Mutations in a minibinder against an Oxalobacteraceae tautomerase

The binder covers a helical stretch of the target, a tautomerase from Oxalobacteraceae, together with a neighbouring polar loop. Along the helix, aromatic and aliphatic side chains are interspersed with charged ones. The binder is a helical protein of 90 residues. All structures and changes in binding described here come from a computational model that evaluates predicted interfaces, and none is measured.

Target sequence: MPGIMLKISGRETHDQTVSFADELTSLACSVLNKEASQTMVIIQFVPHEQWFIGRRSLAELGKNSFRLEVTITDETNTKSQKAQFHRDAFELLSRMLGNVHPHSNVHIIDCRATAYGYGGITQEYRYQRAIYAEVKAVAERKVQS

Starting binder sequence: SRSPEEILEEVERLREEVEESPDRDVLERIMAAADEAGDDDEVKEEAVEALEELFERNLRLLLAMADQVGDDTPFYVKRAMMKAARALAS

Each design is made from the current lead, initially the starting binder, and is compared with it. Mutations are always in the binder, and target residues are identified as such.

1. Val69→Leu, in the loop between helices 4 and 5, makes computed binding go down. Valine rests against target Ile131, and the longer leucine reaches target Gln128 as well. Elsewhere, binder Asp41 gains a hydrogen bond to the backbone of target Lys79, while binder Phe75 loses contact with target Glu124. These mixed changes do not clearly explain the decline. The starting binder remains the lead.

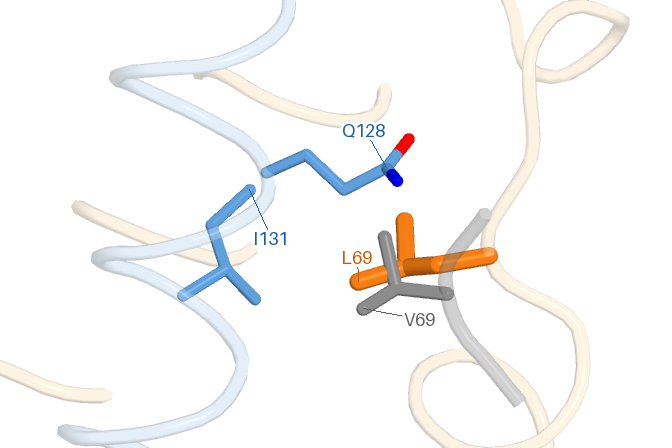
Val69→Leu beside target Gln128 and Ile131, with the old side chain in gray, the new one in orange and target residues in blue. Dashes in these pictures mark polar contacts in a single prediction; the description keeps to bonds found in a majority of the models.

2. With Val69→Leu, Met82→Leu and Ala89→Leu together, computed binding goes up. Leu69 now touches target Gln128, Ile131 and Tyr132, with a backbone hydrogen bond to the last. In helix 5, Leu82 keeps methionine's contacts with target Tyr127, Ala130 and Ile131. Ala89 only grazes target Arg141, whereas Leu89 covers target Glu134, Ala137 and Val138 and hydrogen-bonds to Arg141 through its backbone. Binder Arg86 gains a salt bridge to target Glu134, and binder Asp67 loses one to target Lys136. The added nonpolar coverage at position 89 is a plausible contributor, although it is not tested alone. All three mutations are carried forward.

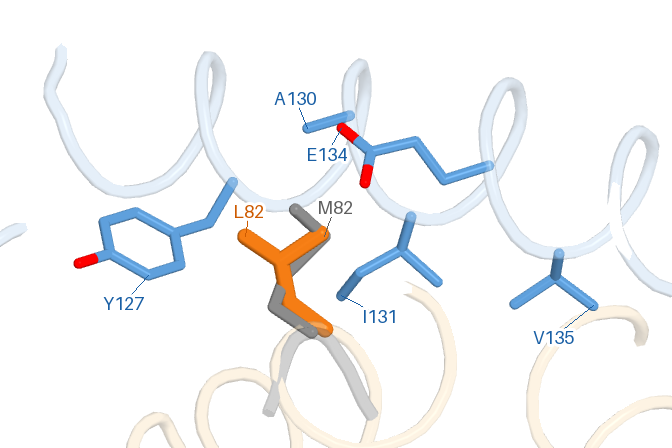
Met82→Leu among target Tyr127, Ala130, Ile131 and Glu134.

3. Leu63→Ala with Lys78→Arg is predicted to be very harmful, and the model cannot place this binder reliably. In the lead, Leu63 of helix 4 lies against target Val135 and Ala139. Lys78 of helix 5 forms a salt bridge with target Glu124, hydrogen-bonds to target Gln128 and touches target Ile131. Alanine removes nonpolar surface, and arginine keeps the charge in a bulkier form. Either could matter, but the new contacts are unknown. Neither mutation is kept.

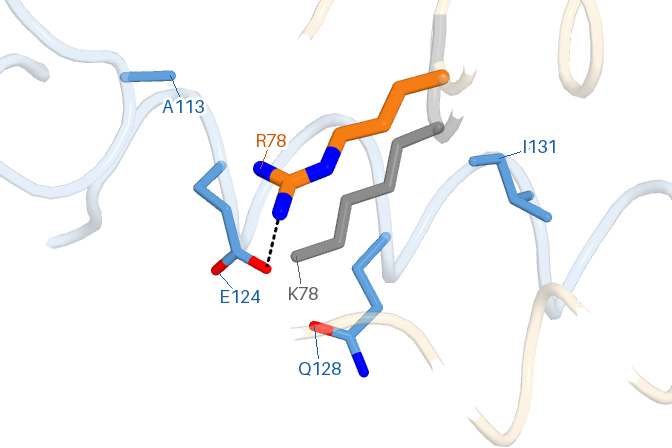
Lys78→Arg near target Glu124, Gln128 and Ile131.

4. Computed binding goes down with Ala85→Ser and Arg86→Gln, both in helix 5. Serine retains alanine's contacts with target Glu134 and Val135 but brings a hydroxyl to a partly nonpolar site. Neutral glutamine hardly reaches target Glu134, with which arginine forms a salt bridge. The lost charge pair is a likely cost, though serine may share responsibility. The current lead stands.

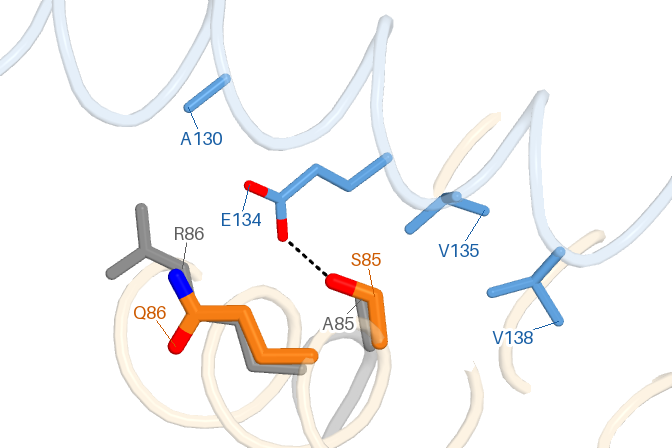
Ala85→Ser and Arg86→Gln opposite target Glu134 and Val135.

5. The combination of Ala85→Asn and Leu89→Asp is predicted to be harmful. Asn85 hydrogen-bonds to the backbone of target Glu134 and touches target Val135 and Val138. Asp89 makes a salt bridge with target Arg141 but gives up leucine's contacts with target Glu134 and Ala137. Binder Leu59 and Ala66 also lose contact with target Val138 and Val135, respectively. The new polar bonds apparently do not repay the lost nonpolar packing, and the pair is discarded.

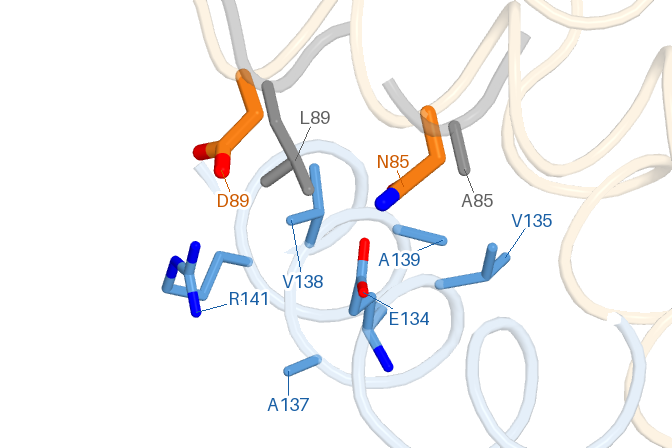
Ala85→Asn and Leu89→Asp near target Glu134, Val135, Val138 and Arg141.

6. Glu45→Ile, in helix 3, is predicted to be helpful. Glutamate touches only target Thr78, while isoleucine lies along the target loop at Glu75, Thr76, Asn77 and Thr78. Even a polar loop offers carbon atoms for packing, and the mutation also removes a negative charge near an acidic target residue. Both effects may contribute. Isoleucine joins the current lead.

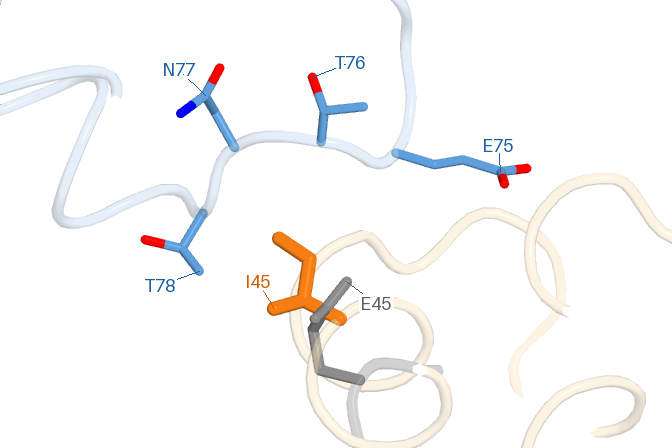
Glu45→Ile against target Glu75, Thr76, Asn77 and Thr78.

7. Ile7→Leu and Glu42→Asp together make computed binding go up. Position 7, in helix 1, has no lasting target contact with either side chain. In helix 3, Glu42 touches target Thr78; the shorter aspartate also touches target Lys79 and accepts a hydrogen bond from its backbone. Binder Asp40 gains a salt bridge with the same lysine. A closer polar fit is the likelier explanation, although an indirect effect of Leu7 cannot be excluded. Both mutations are carried forward.

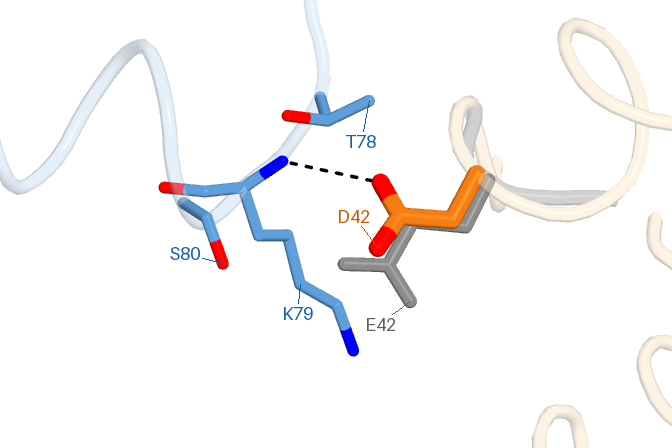
Glu42→Asp beside target Thr78, Lys79 and Ser80.

8. Leu63→Ile is predicted to be harmless, with no clear gain. Both side chains rest on target Ala139, which suggests that this helix 4 site accepts either branching pattern. The current lead keeps leucine.

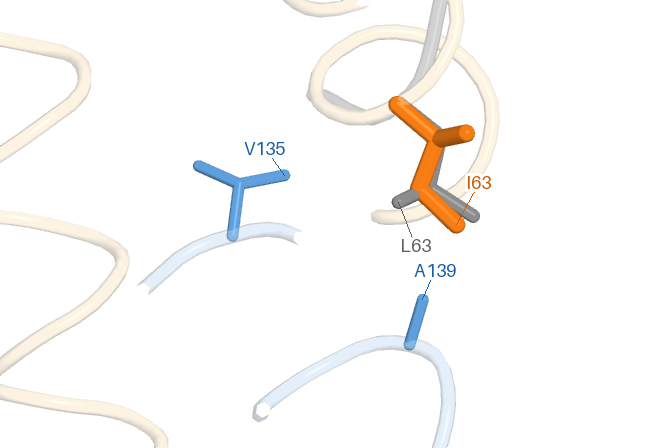
Leu63→Ile near target Val135 and Ala139.

9. Computed binding holds steady with Val26→Thr and Glu28→Arg. Both positions are in helix 2 and make no persistent contact with the target before or after mutation, which probably explains why even a charge reversal is tolerated. Neither is adopted.

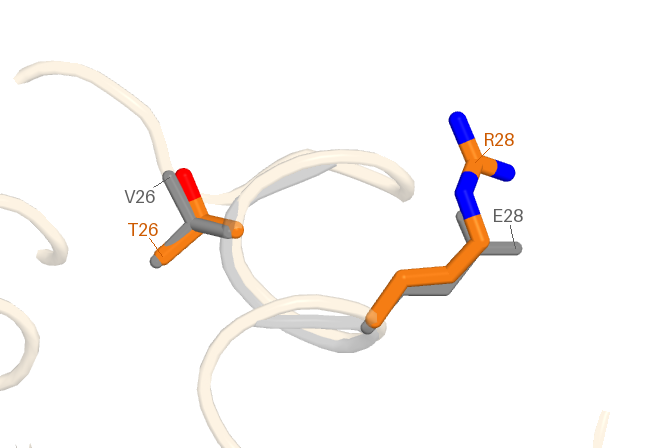
Val26→Thr and Glu28→Arg, with no target residue near enough to be drawn.

10. With Lys44→His, Phe75→Met and Ala85→Gln, computed binding goes down sharply. In helix 3, histidine replaces lysine's salt bridge to target Glu75 with a hydrogen bond. In helix 5, Phe75 fits among target Thr73, Ala113, Glu124 and Tyr127, and the flexible methionine loses Thr73. Gln85 hydrogen-bonds to the backbone of target Ile131 and reaches target Val138, but binder Leu59 and Leu62 lose contacts with the target helix, perhaps because glutamine crowds the interface. The cost cannot be assigned to one mutation, and all are dropped.

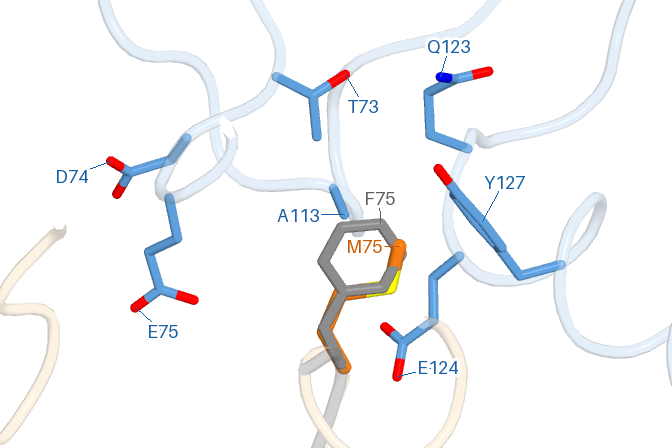
Phe75→Met among target Thr73, Ala113, Glu124 and Tyr127.

11. Arg24→Leu with Leu63→Ile leaves computed binding essentially level. Position 24, in helix 2, has no stable target contact in either form, and Ile63 again preserves the contact with target Ala139. The current lead is unchanged.

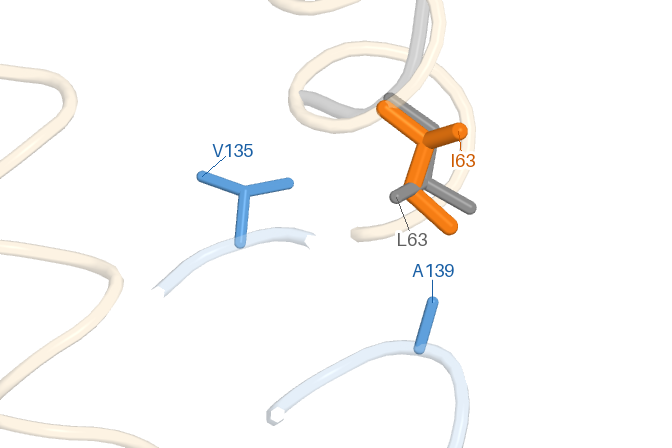
Leu63→Ile opposite target Val135 and Ala139.

12. Ile45→Val and Phe75→Val are together predicted to be strongly harmful. Val45 withdraws from the target loop, only brushing Thr78. Val75 keeps target Tyr127 but no longer reaches target Thr73, Ala113 or Glu124, and binder Lys78 loses its hydrogen bond to target Gln128. Both side chains remain hydrophobic, so lost size is the probable cause. Neither is retained.

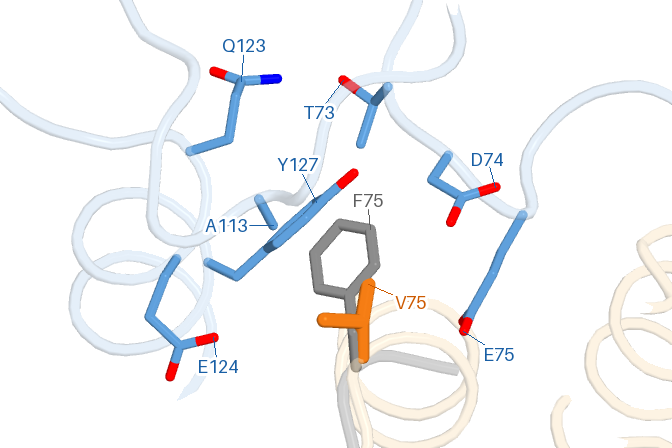
Phe75→Val near target Thr73, Ala113, Glu124 and Tyr127.

13. The reversion Leu69→Val is predicted to be harmless. Valine loses leucine's contacts with target Gln128 and Ile131 but still touches target Tyr132 and keeps the backbone hydrogen bond to it. Taken with design 1, this suggests that the gain in design 2 owes more to positions 82 or 89 than to Leu69. Leucine stays in the current lead.

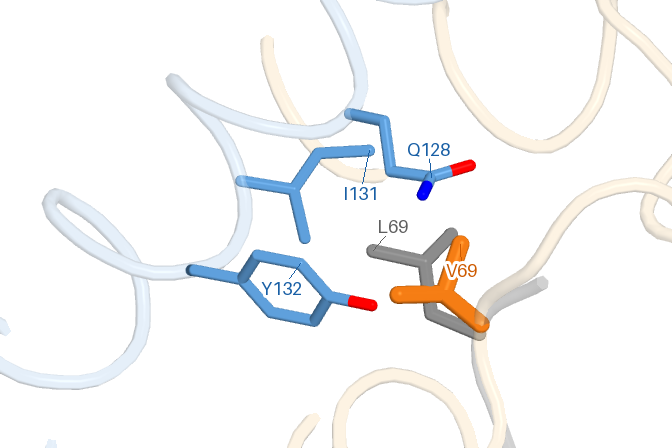
Leu69→Val beside target Gln128, Ile131 and Tyr132.

14. Asp40→Tyr, Asp42→Pro and Phe75→Ala make computed binding go down steeply. Tyr40, in the loop before helix 3, loses the salt bridge to target Lys79, and Pro42 loses hold of target Thr78 and Lys79. Binder Asp41 also loses its salt bridge to target Lys82. Ala75 touches only target Glu75, vacating the site of the aromatic ring. The polar attachment and the packed site are disrupted together, so their costs cannot be separated. The design is set aside.

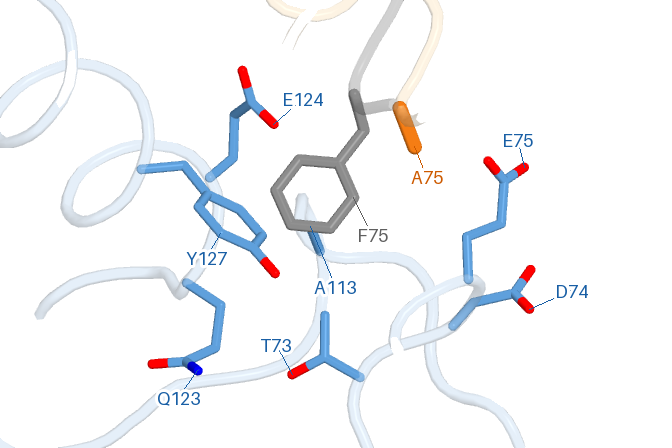
Phe75→Ala near target Thr73, Glu75, Ala113 and Tyr127.

15. Computed binding scarcely moves with Ala34→Gly and Leu59→Pro. Position 34, in helix 2, makes no sustained target contact. In helix 4, proline keeps leucine's contact with target Lys142 but loses target Val138, suggesting that this contact is dispensable. Glycine and proline both tend to destabilize helices, a cost that an interface prediction may miss. Neither enters the current lead.

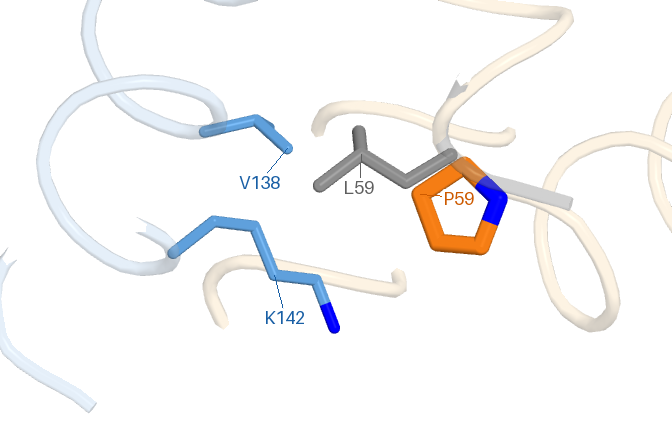
Leu59→Pro beside target Val138 and Lys142.

16. The set Asp42→Thr, Phe75→Leu and Lys78→Ile is predicted to be severely harmful. Thr42 only skims target Thr78 and Lys79, without aspartate's hydrogen bond. Leu75 keeps target Ala113 and Tyr127 and touches target Glu75, but loses Thr73 and Glu124. Ile78 lies against target Glu124, Tyr127, Gln128 and Ile131, yet cannot make lysine's salt bridge or hydrogen bond. Binder Lys44 also loses its salt bridge to target Glu75. Nonpolar contact seems a poor substitute for these interactions, and the mutations are rejected.

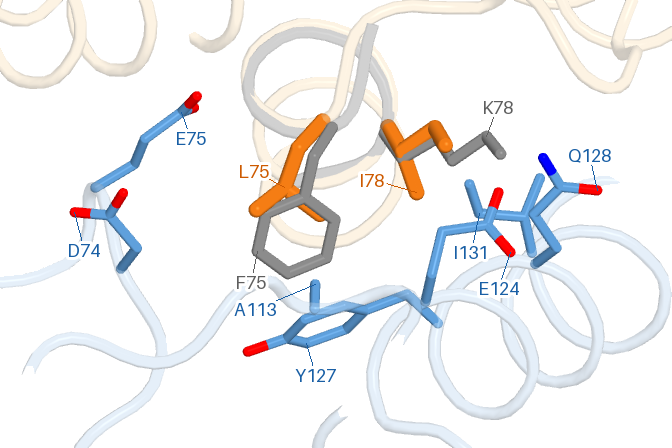
Phe75→Leu and Lys78→Ile near target Ala113, Glu124, Tyr127 and Gln128.

17. For Ile45→Leu with Leu89→Glu, computed binding goes down. Leu45 touches the same target loop residues as isoleucine. Glu89 forms a salt bridge with target Arg141 and keeps target Val138, but loses target Glu134 and Ala137. The resemblance to design 5 points to the acid at position 89, which sacrifices packing near a negatively charged target residue, though Leu45 may also contribute. The current lead is kept.

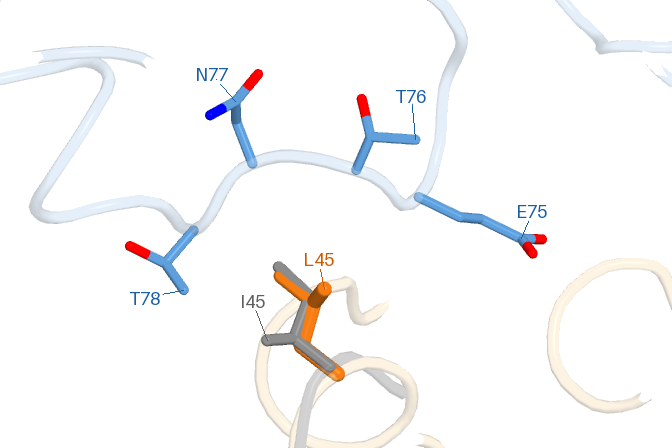
Ile45→Leu along target Glu75, Thr76, Asn77 and Thr78.

18. Leu59→Pro, Leu63→Ile and Tyr76→Phe are jointly predicted to be harmless. Pro59 again keeps target Lys142 while losing Val138, and Ile63 stays on target Ala139. Position 76, in helix 5, has only marginal contact with target Glu75, with or without its hydroxyl. None of the mutations is carried forward.

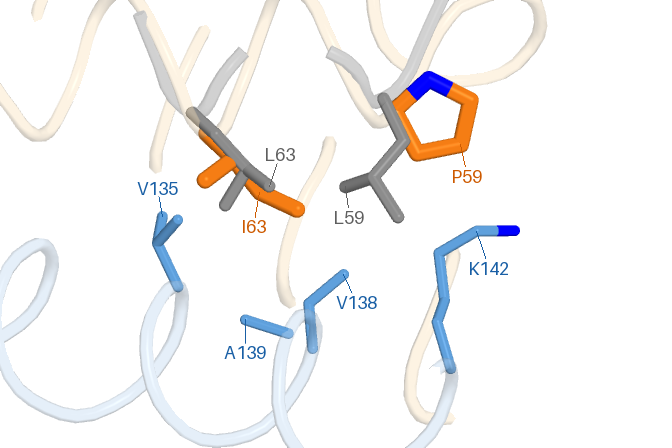
Leu59→Pro and Leu63→Ile near target Val135, Val138, Ala139 and Lys142.

Design 7 is the best overall, with a confidently modelled interface and computed binding far above that of the starting binder. It carries Ile7→Leu, Glu42→Asp, Glu45→Ile, Val69→Leu, Met82→Leu and Ala89→Leu.

Final binder sequence: SRSPEELLEEVERLREEVEESPDRDVLERIMAAADEAGDDDDVKIEAVEALEELFERNLRLLLAMADQLGDDTPFYVKRAMLKAARALLS

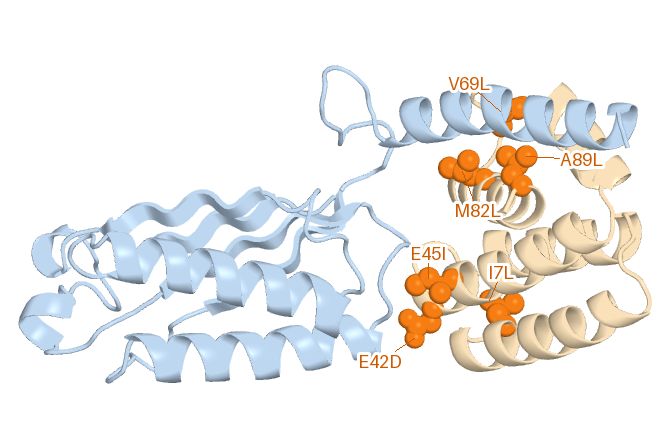
The final complex, with the target in pale blue, the binder in pale orange and side chains that differ from the start as orange spheres.

The predictions favor a binder that engages the target helix with helix 5 and the target loop with helix 3. Along the target helix, they favor phenylalanine at binder position 75, beside target Ala113 and Tyr127, leucines at 82 and 89, and a small alanine at 85. Binder Lys78 and Arg86 supply positive partners for target Glu124 and Glu134. At the loop, the predictions favor isoleucine at 45, Lys44 opposite target Glu75, and aspartates at 40 and 42 near target Lys79. Of these preferences, only isoleucine over glutamate at 45 rests on a single mutation; the others are inferred from combinations.

Binder positions 59, 63 and 69 tolerate some nonpolar alternatives, and the tested positions in helix 2 appear to matter little. The predictions argue against replacing Phe75 with smaller or nonaromatic residues, placing polar side chains at 85 or acids at 89, and giving up the existing charge pairs.